# Nanobody variants against a Burkholderiaceae response regulatory domain

Target, a response regulatory domain-containing protein from Burkholderiaceae: MPRLEKQLQDQRVMVVEDDYLVALALSSLLEEAGASVVGPISRAQEAVTLIEEGKEHIDAAILDVDLNGEKSYAVADALASRRIRFVFATGYGADAVAQPYRHYPRCQKPFDHQALFRALMAQGN

Starting nanobody (VHH): QLQLVESGGGLVQAGGSMRLSCAASRNAESFLLGWHRQAPGKQRELVAKIFLETPKYADSVKGRFTISRDNTKNTVYLQMNSLKVEDTAVYYCAAANLLQGEDYWGQGTQVTVSS

The predicted pose of the binder on its target:
Amino acid sequence: MPRLEKQLQDQRVMVVEDDYLVALALSSLLEEAGASVVGPISRAQEAVTLIEEGKEHIDAAILDVDLNGEKSYAVADALASRRIRFVFATGYGADAVAQPYRHYPRCQKPFDHQALFRALMAQGN
Amino acid sequence: QLQLVESGGGLVQAGGSMRLSCAASRNAESFLLGWHRQAPGKQRELVAKIFLETPKYADSVKGRFTISRDNTKNTVYLQMNSLKVEDTAVYYCAAANLLQGEDYWGQGTQVTVSS
């Protein structure tokens, strides 16, 4: 079998997702693309704490908008303040994201993995 | 809809071997497939997963357990060797496909390792 394209080689990607199997599958996809996964993390406060402590290098993040009924906007704010690029993962279109956050990239579930990779990498830094 | 049916669990002495099977009701080649376990009083933990052709293992089982798949039978296997009492748990098969937004768990099969 030919090698899978390593579009995310050596990237450290944080995954913030409350659905365990979705998080595991997403982590597996990222690993196949050459990334290392930070997390996955299922709770907003844990993600914020990890970002603010600064002990882990994070190149990019995938952030579910809804985490166990809690919006992940505090995580988005923490990532943005540290200039870490991220993409929102949502089950609905733009209306699921509050207006101050609608300028961030979004990928609708179920994921098109190439669209996800493009969104993660297109922002540069 | 995908149904997952585990088989092969039971009682085995420490140091022994056992093979678990998980049959999917339809083709699951594009799915992440995996085995998790839950011991009494503990949280469910990943044991092994296979995505495409790449297996990964929890540190506690690396070198002793082997995950494999047979796409012609829509079945994923967990070969467990050098079993320890600490491996006693209910073992669950799981499948997930991001592109189609599907995830499923099996009902579980008990593995008991006696000293």

The site centers on a helical stretch of the target from Y20 to E32, largely hydrophobic but flanked by acidic D19 at one end and E31 and E32 at the other. The target's loop around F111 and its N-terminus lie alongside. Numbering runs sequentially along each chain, without an antibody scheme.

All structures and outcomes here are computed predictions, untested by experiment. Each round makes one or more swaps in the parent, meaning the best binder design so far.

## Round 1: T54->Y

T54 in CDR2 hydrogen-bonds to target E32. Applied to the parent, T54->Y is predicted to disfavor binding strongly. The variant cannot be placed reliably on the target, so its contacts are unknown. A bulky ring may not fit where the short threonine reaches the acid, and T54 stays.

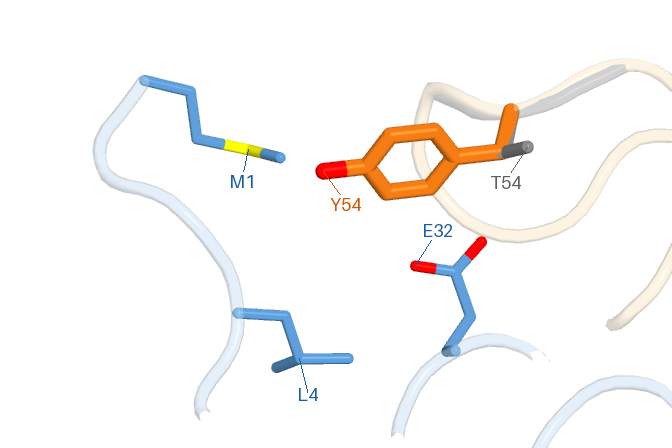
T54->Y, overlaid on the parent's pose near target M1, L4 and E32, with the old side chain gray, the new one orange and target residues blue. In every panel, a dashed line is a polar contact in that particular model; the description keeps to bonds found in a majority of the models.

## Round 2: D103->N

D103 in CDR3 rests against target L21, close to the like charge of target D19. The predicted consequence of D103->N is that binding improves. Asparagine keeps the L21 contact with a similar shape and no charge, which probably relieves repulsion. The swap is carried forward.

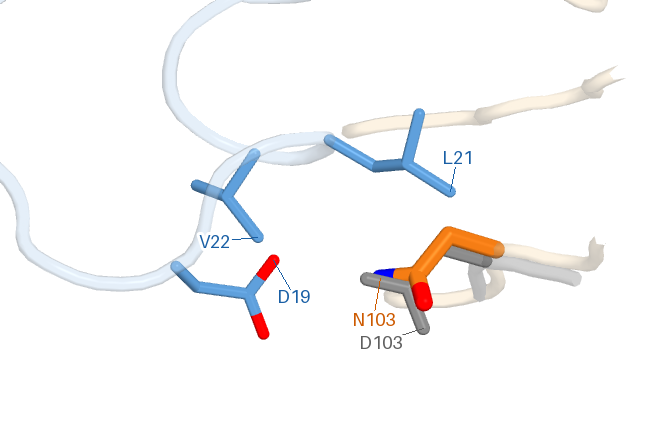
D103->N beside target D19, L21 and V22.

## Round 3: N103->S

Binder N103 lies against target L21. N103->S leaves the design an about equally good binder in the prediction. Serine keeps that contact and hydrogen-bonds to target D19. The backbone hydrogen bond with target F111 shifts from binder L98 to L99, and binder Q100 meets target P110. Being uncharged seems to matter more here than the added bond. The parent keeps N103.

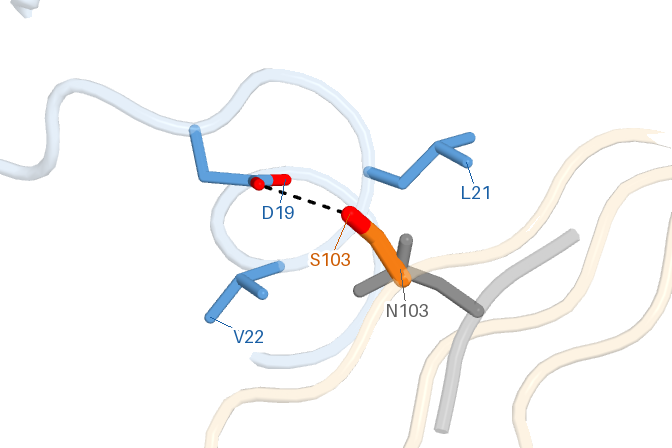
N103->S beside target D19, L21 and V22.

## Round 4: L98->Y

L98 in CDR3 contacts target A25, L26, L29 and F111, and shares a backbone hydrogen bond with F111. Given L98->Y, the variant is expected to surpass the parent in binding.

Tyrosine covers target V22, A25, L26, K109 and F111, while binder L99 takes over the backbone bond and settles against target L29 and F111. The gain may reflect how the whole loop sits on this hydrophobic patch more than side-chain size itself. Y98 is carried forward.

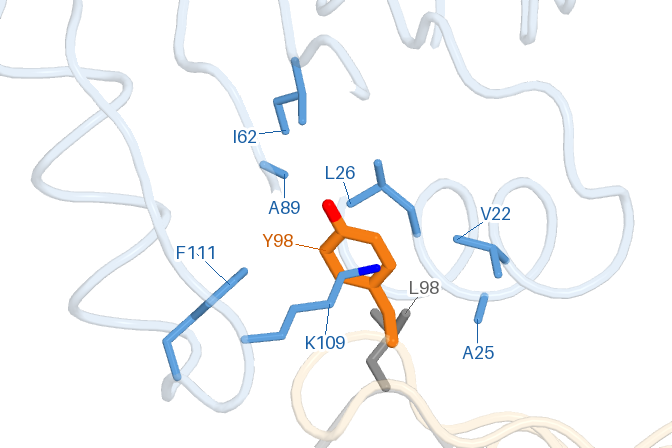
L98->Y among target V22, A25, L26, I62, A89, K109 and F111.

## Round 5: E53->D, Y98->F, Y104->A

Binder E53 has no stable contact, Y98 occupies the hydrophobic patch, and Y104 grazes target L21. Applied to the parent, these swaps are computed to be roughly neutral for binding. F98 touches the same residues as tyrosine, suggesting that the hydroxyl is dispensable, while D53 and A104 remain peripheral. The parent is unchanged.

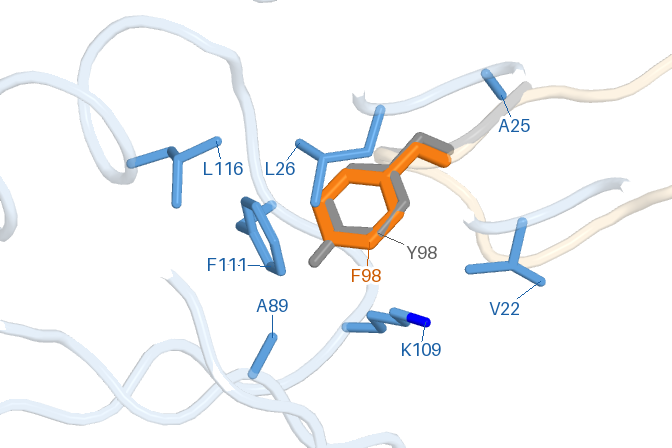
Y98->F among target V22, A25, L26, K109 and F111.

## Round 6: Q100->T, N103->S

Binder Q100 brushes target P110 and F111, and binder N103 rests on target L21. With both swaps made, predicted binding holds. T100 only skims P110, S103 hydrogen-bonds to target D19, and binder L99 loses target L29. These changes may be minor or may offset each other, and neither swap is kept.

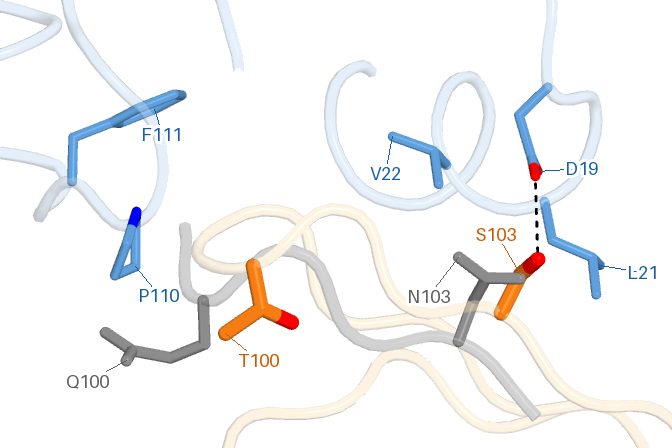
N103->S and Q100->T near target D19, L21, V22, P110 and F111.

## Round 7: N103->S

Binder N103 still contacts target L21, now in a parent carrying Y98. N103->S alone leaves the design with about the same expected affinity. Serine again keeps L21 and bonds to target D19, perhaps merely replacing a bond that the acid makes with water. N103 stays.

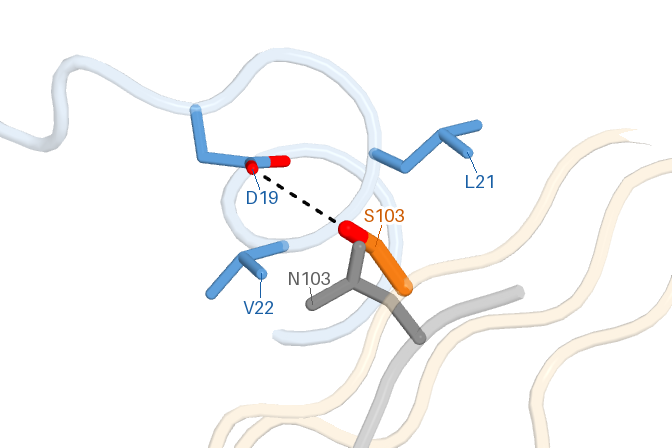
N103->S with target D19, L21 and V22.

## Round 8: L52->V, K56->S, L99->K

In CDR2, L52 contacts target L4 and E32, and K56 grazes target E31. Binder L99 lies against target L29, F111, D112 and H113. Given the three swaps, the variant is expected to roughly equal the parent in binding.

V52 moves to target M1, S56 has no lasting contact, and K99 retains only F111, including the backbone bond. Binder Y98 trades target V22 and K109 for L29 and H113, and binder Q100 meets target P110. The backbone at position 99 may matter more than its side chain. The parent stands.

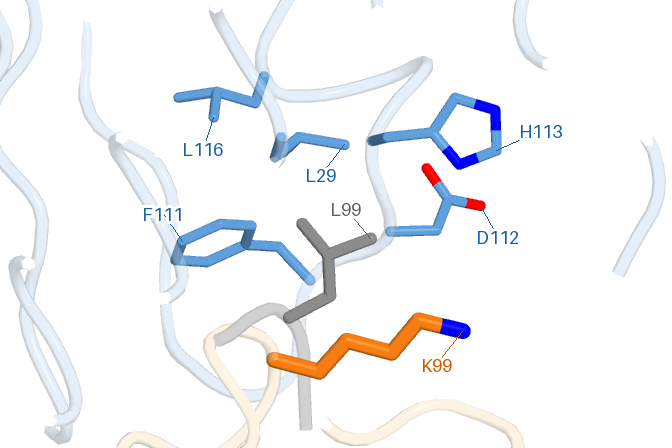
L99->K near target L29, F111, D112 and H113.

## Round 9: F51->M, L99->W, Q100->V

F51 in CDR2 covers target S28, L29 and E32. Binder L99 makes the backbone bond to target F111, and binder Q100 brushes target P110 and F111. The modelled effect of these swaps is that binding worsens.

M51 exchanges target E32 for A25, and W99 contacts target L29, F111 and D112 without the backbone bond. V100 rests on P110, and binder N103 bonds to target D19. Losing the backbone bond or the F51 ring could be responsible, but neither is isolated. The swaps are dropped.

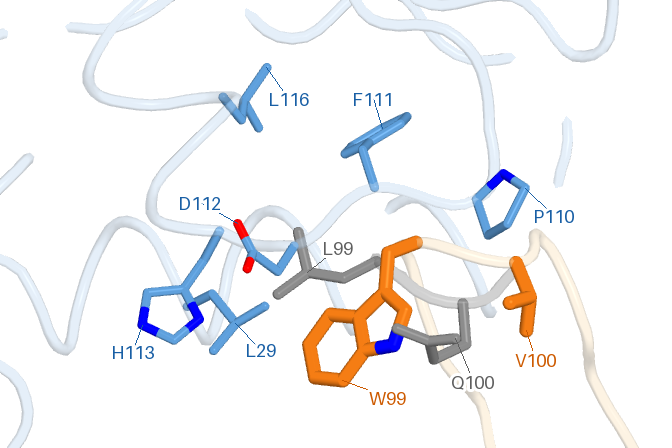
L99->W and Q100->V near target L29, P110, F111, D112 and H113.

## Round 10: E53->D, Y98->P

Binder E53 has no steady partner, while Y98 spans target V22, A25, L26, K109 and F111. The pair of swaps leaves a binder predicted to be about as good as the parent.

P98 contacts target A25, L26 and L29. Binder D53 reaches target M1, binder Q100 meets target P110, and binder N103 bonds to target D19. These additions, or proline's rigidity, may make up for the missing aromatic ring. The parent is retained.

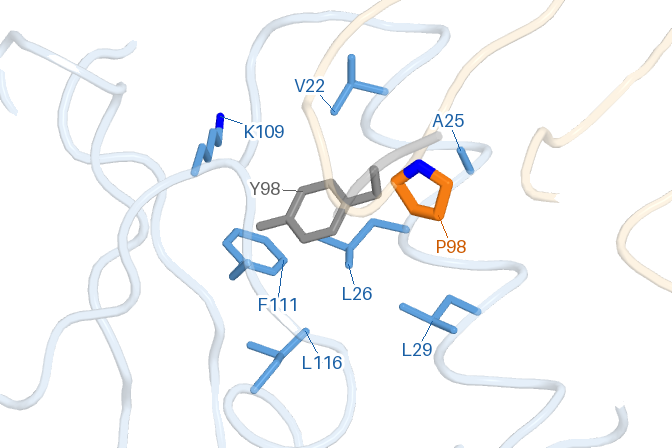
Y98->P among target V22, A25, L26, L29, K109 and F111.

## Round 11: L99->A, Q100->T

Binder L99 touches target L29, F111, D112 and H113, while binder Q100 skims target P110 and F111. Given both swaps, the variant is expected to bind better than the parent.

A99 keeps just the backbone bond to F111, and T100 grazes target K109 and P110. Binder Y98 shifts from target V22 and K109 to L29 and H113, and binder N103 bonds to target D19. Alanine may let the loop settle more comfortably, although the same Y98 shift brings no gain in round 8. Both swaps are carried forward and share the credit.

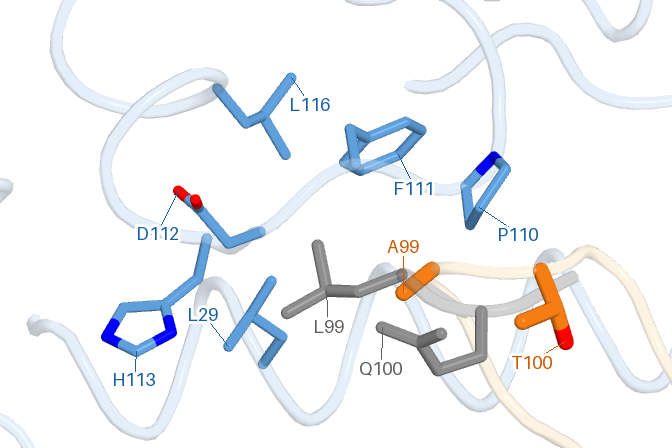
L99->A and Q100->T near target L29, P110, F111, D112 and H113.

## Round 12: A28->V

A28 in CDR1 makes no consistent contact with the target. Applied to the parent, A28->V is predicted to be essentially binding-neutral. Valine finds no partner either, which probably explains the result. A28 stays.

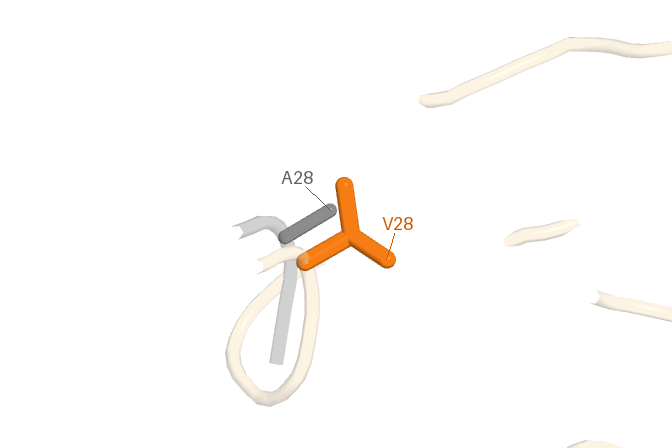
A28->V, with no target residue close enough to draw.

## Round 13: L52->H, A99->L, T100->D

Binder L52 contacts target L4 and E32. In CDR3, A99 bonds to the backbone of target F111, and T100 skims target K109 and P110. With these swaps, predicted binding worsens sharply.

H52 hydrogen-bonds to target E32, while binder T54 loses its bond to that acid. L99 keeps the backbone bond and touches target D112, and D100 rests on P110. Binder Y98 gains a hydrogen bond to target H113 but leaves F111. The lost T54 bond, renewed bulk at 99 or an acid in the neighborhood of target D112 could each contribute. None of the swaps is kept.

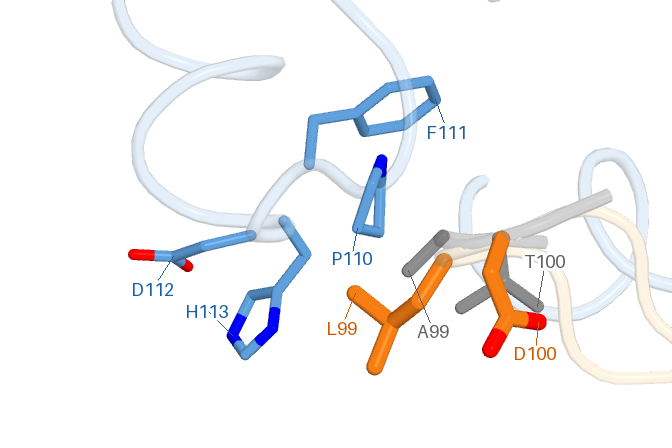
A99->L and T100->D near target P110, F111, D112 and H113.

## Round 14: Y104->G

Y104 in CDR3 makes only glancing contact with target L21. Y104->G leaves the design a comparable binder by prediction. Glycine grazes L21 too, so the ring appears to add little to the interface. The parent keeps Y104.

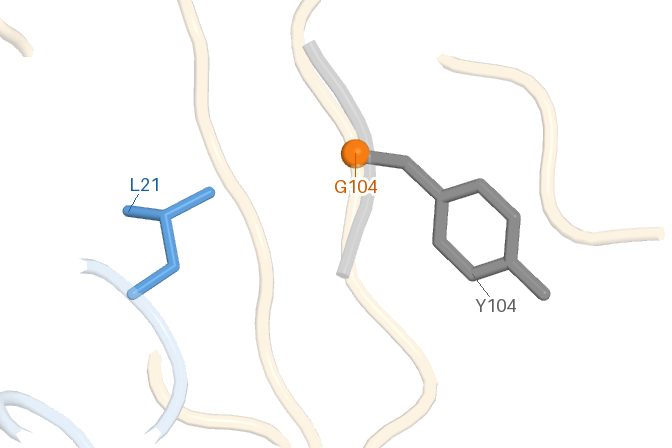
Y104->G beside target L21.

## Round 15: L32->T, Y98->M, Y104->M

L32 in CDR1 sits on target L24 and A25. Binder Y98 covers target A25, L26, L29, F111 and H113, and binder Y104 brushes target L21. Given these swaps, the variant is expected to fall short of the parent in binding.

T32 keeps L24 and trades A25 for a hydrogen bond to target S28. M98 loses L29 and H113 but bonds to the F111 backbone, and M104 stays marginal. Binder K49, F51 and L52 lose their packing against target L24, L29 and L4, respectively. Reduced hydrophobic contact probably outweighs the gains, which include a salt bridge from binder K56 to target E31 and binder A96 meeting target A25. The parent stands.

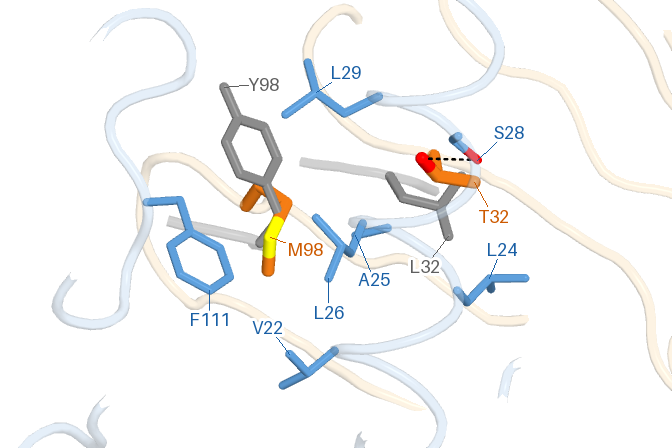
Y98->M and L32->T near target L24, A25, L26, S28, L29 and F111.

## Round 16: L52->R, Y104->L

Binder L52 lies against target L4 and E32, and binder Y104 skims target L21. The computed result of these swaps is that binding holds. R52 lies along target M1 and L4 and hydrogen-bonds to the backbone of target P2, while L104 remains peripheral. The new N-terminal contacts may compensate for leaving E32. Neither swap is kept.

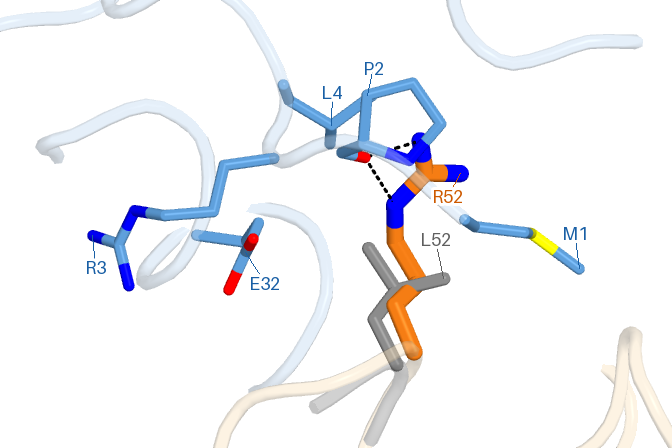
L52->R near target M1, P2, R3, L4 and E32.

## Round 17: F31->W, N97->S, N103->S

Binder F31 and N97 have no stable target contacts, while N103 bonds to target D19 and rests on target L21. Together, the swaps leave the design a stronger predicted binder.

W31 still has no steady partner, S97 grazes target V22 and A25, and S103 repeats asparagine's contacts. The contacts do not explain the gain, and N103->S alone is neutral in earlier parents. All three swaps are carried forward.

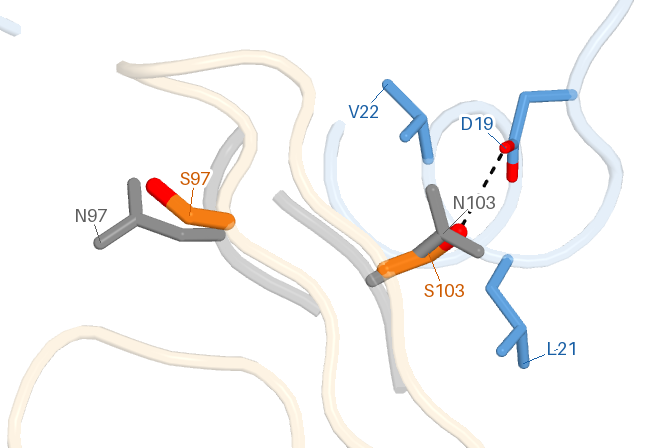
N103->S and N97->S near target D19, L21 and V22.

## Round 18: A28->V, S30->G

Neither A28 nor S30 in CDR1 engages the target steadily. Applied to the parent, these swaps are modelled as roughly neutral for binding. V28 and G30 likewise make no lasting contact, probably because they lie outside the binding surface. The parent is unchanged.

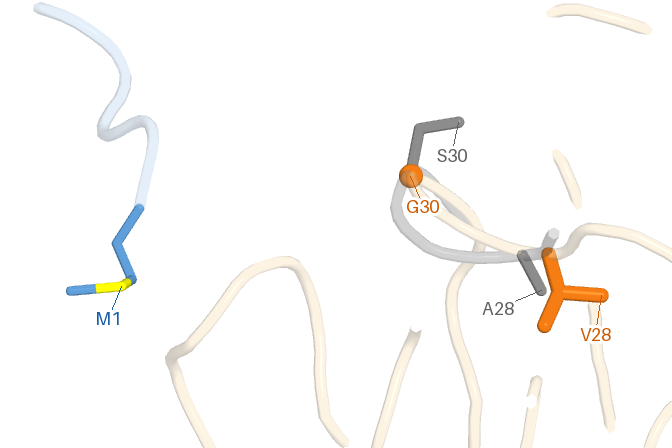
S30->G and A28->V with target M1.

## The best design

The round 17 variant ranks highest, with a confidently modelled interface and far better predicted binding than the start. It carries F31->W, N97->S, L98->Y, L99->A, Q100->T and D103->S.

Its sequence: QLQLVESGGGLVQAGGSMRLSCAASRNAESWLLGWHRQAPGKQRELVAKIFLETPKYADSVKGRFTISRDNTKNTVYLQMNSLKVEDTAVYYCAAASYATGESYWGQGTQVTVSS

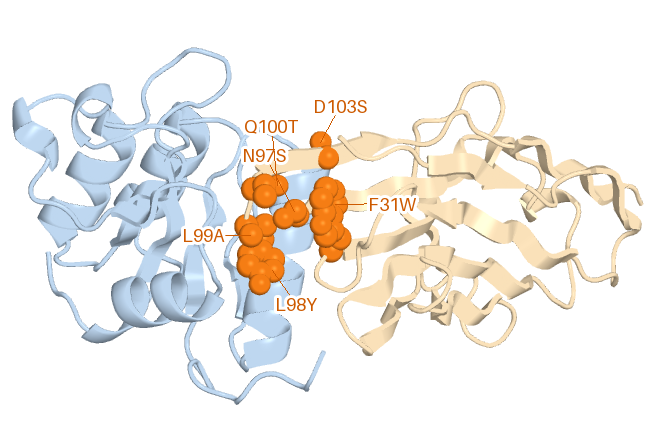
The final complex, with the target pale blue, the binder pale orange and side chains that differ from the start as orange spheres.

## What this target wants from a binder

The predictions favor hydrophobic cover along the target helix. Binder H36 and W105 meet target Y20, binder A94, A96 and W105 surround target L21, and binder L32 covers target L24 and A25. Further along, binder F51 lies over target S28, L29 and E32, with hydrogen bonds from binder K49 to S28 and from binder T54 to E32. Of these binder positions, only 32, 51 and 54 are varied here.

In CDR3, they favor a neutral polar residue, asparagine or serine, at 103 beside target D19. Tyrosine is preferred to leucine at 98, though phenylalanine and proline match it in combination with other swaps. Position 99 appears to need only its backbone bond to target F111, and does well as alanine paired with T100. W31 and S97 are favored as a set with S103, for unclear reasons. Binder positions 28, 30, 53 and 104 tolerate the swaps tried.

The predictions argue against an acid at binder position 103 and a bulky ring at 54. Less certainly, because the swaps come in groups, they also disfavor changes that break the bond from binder T54 to target E32, lose the backbone bond to target F111 or thin the hydrophobic cover on the helix.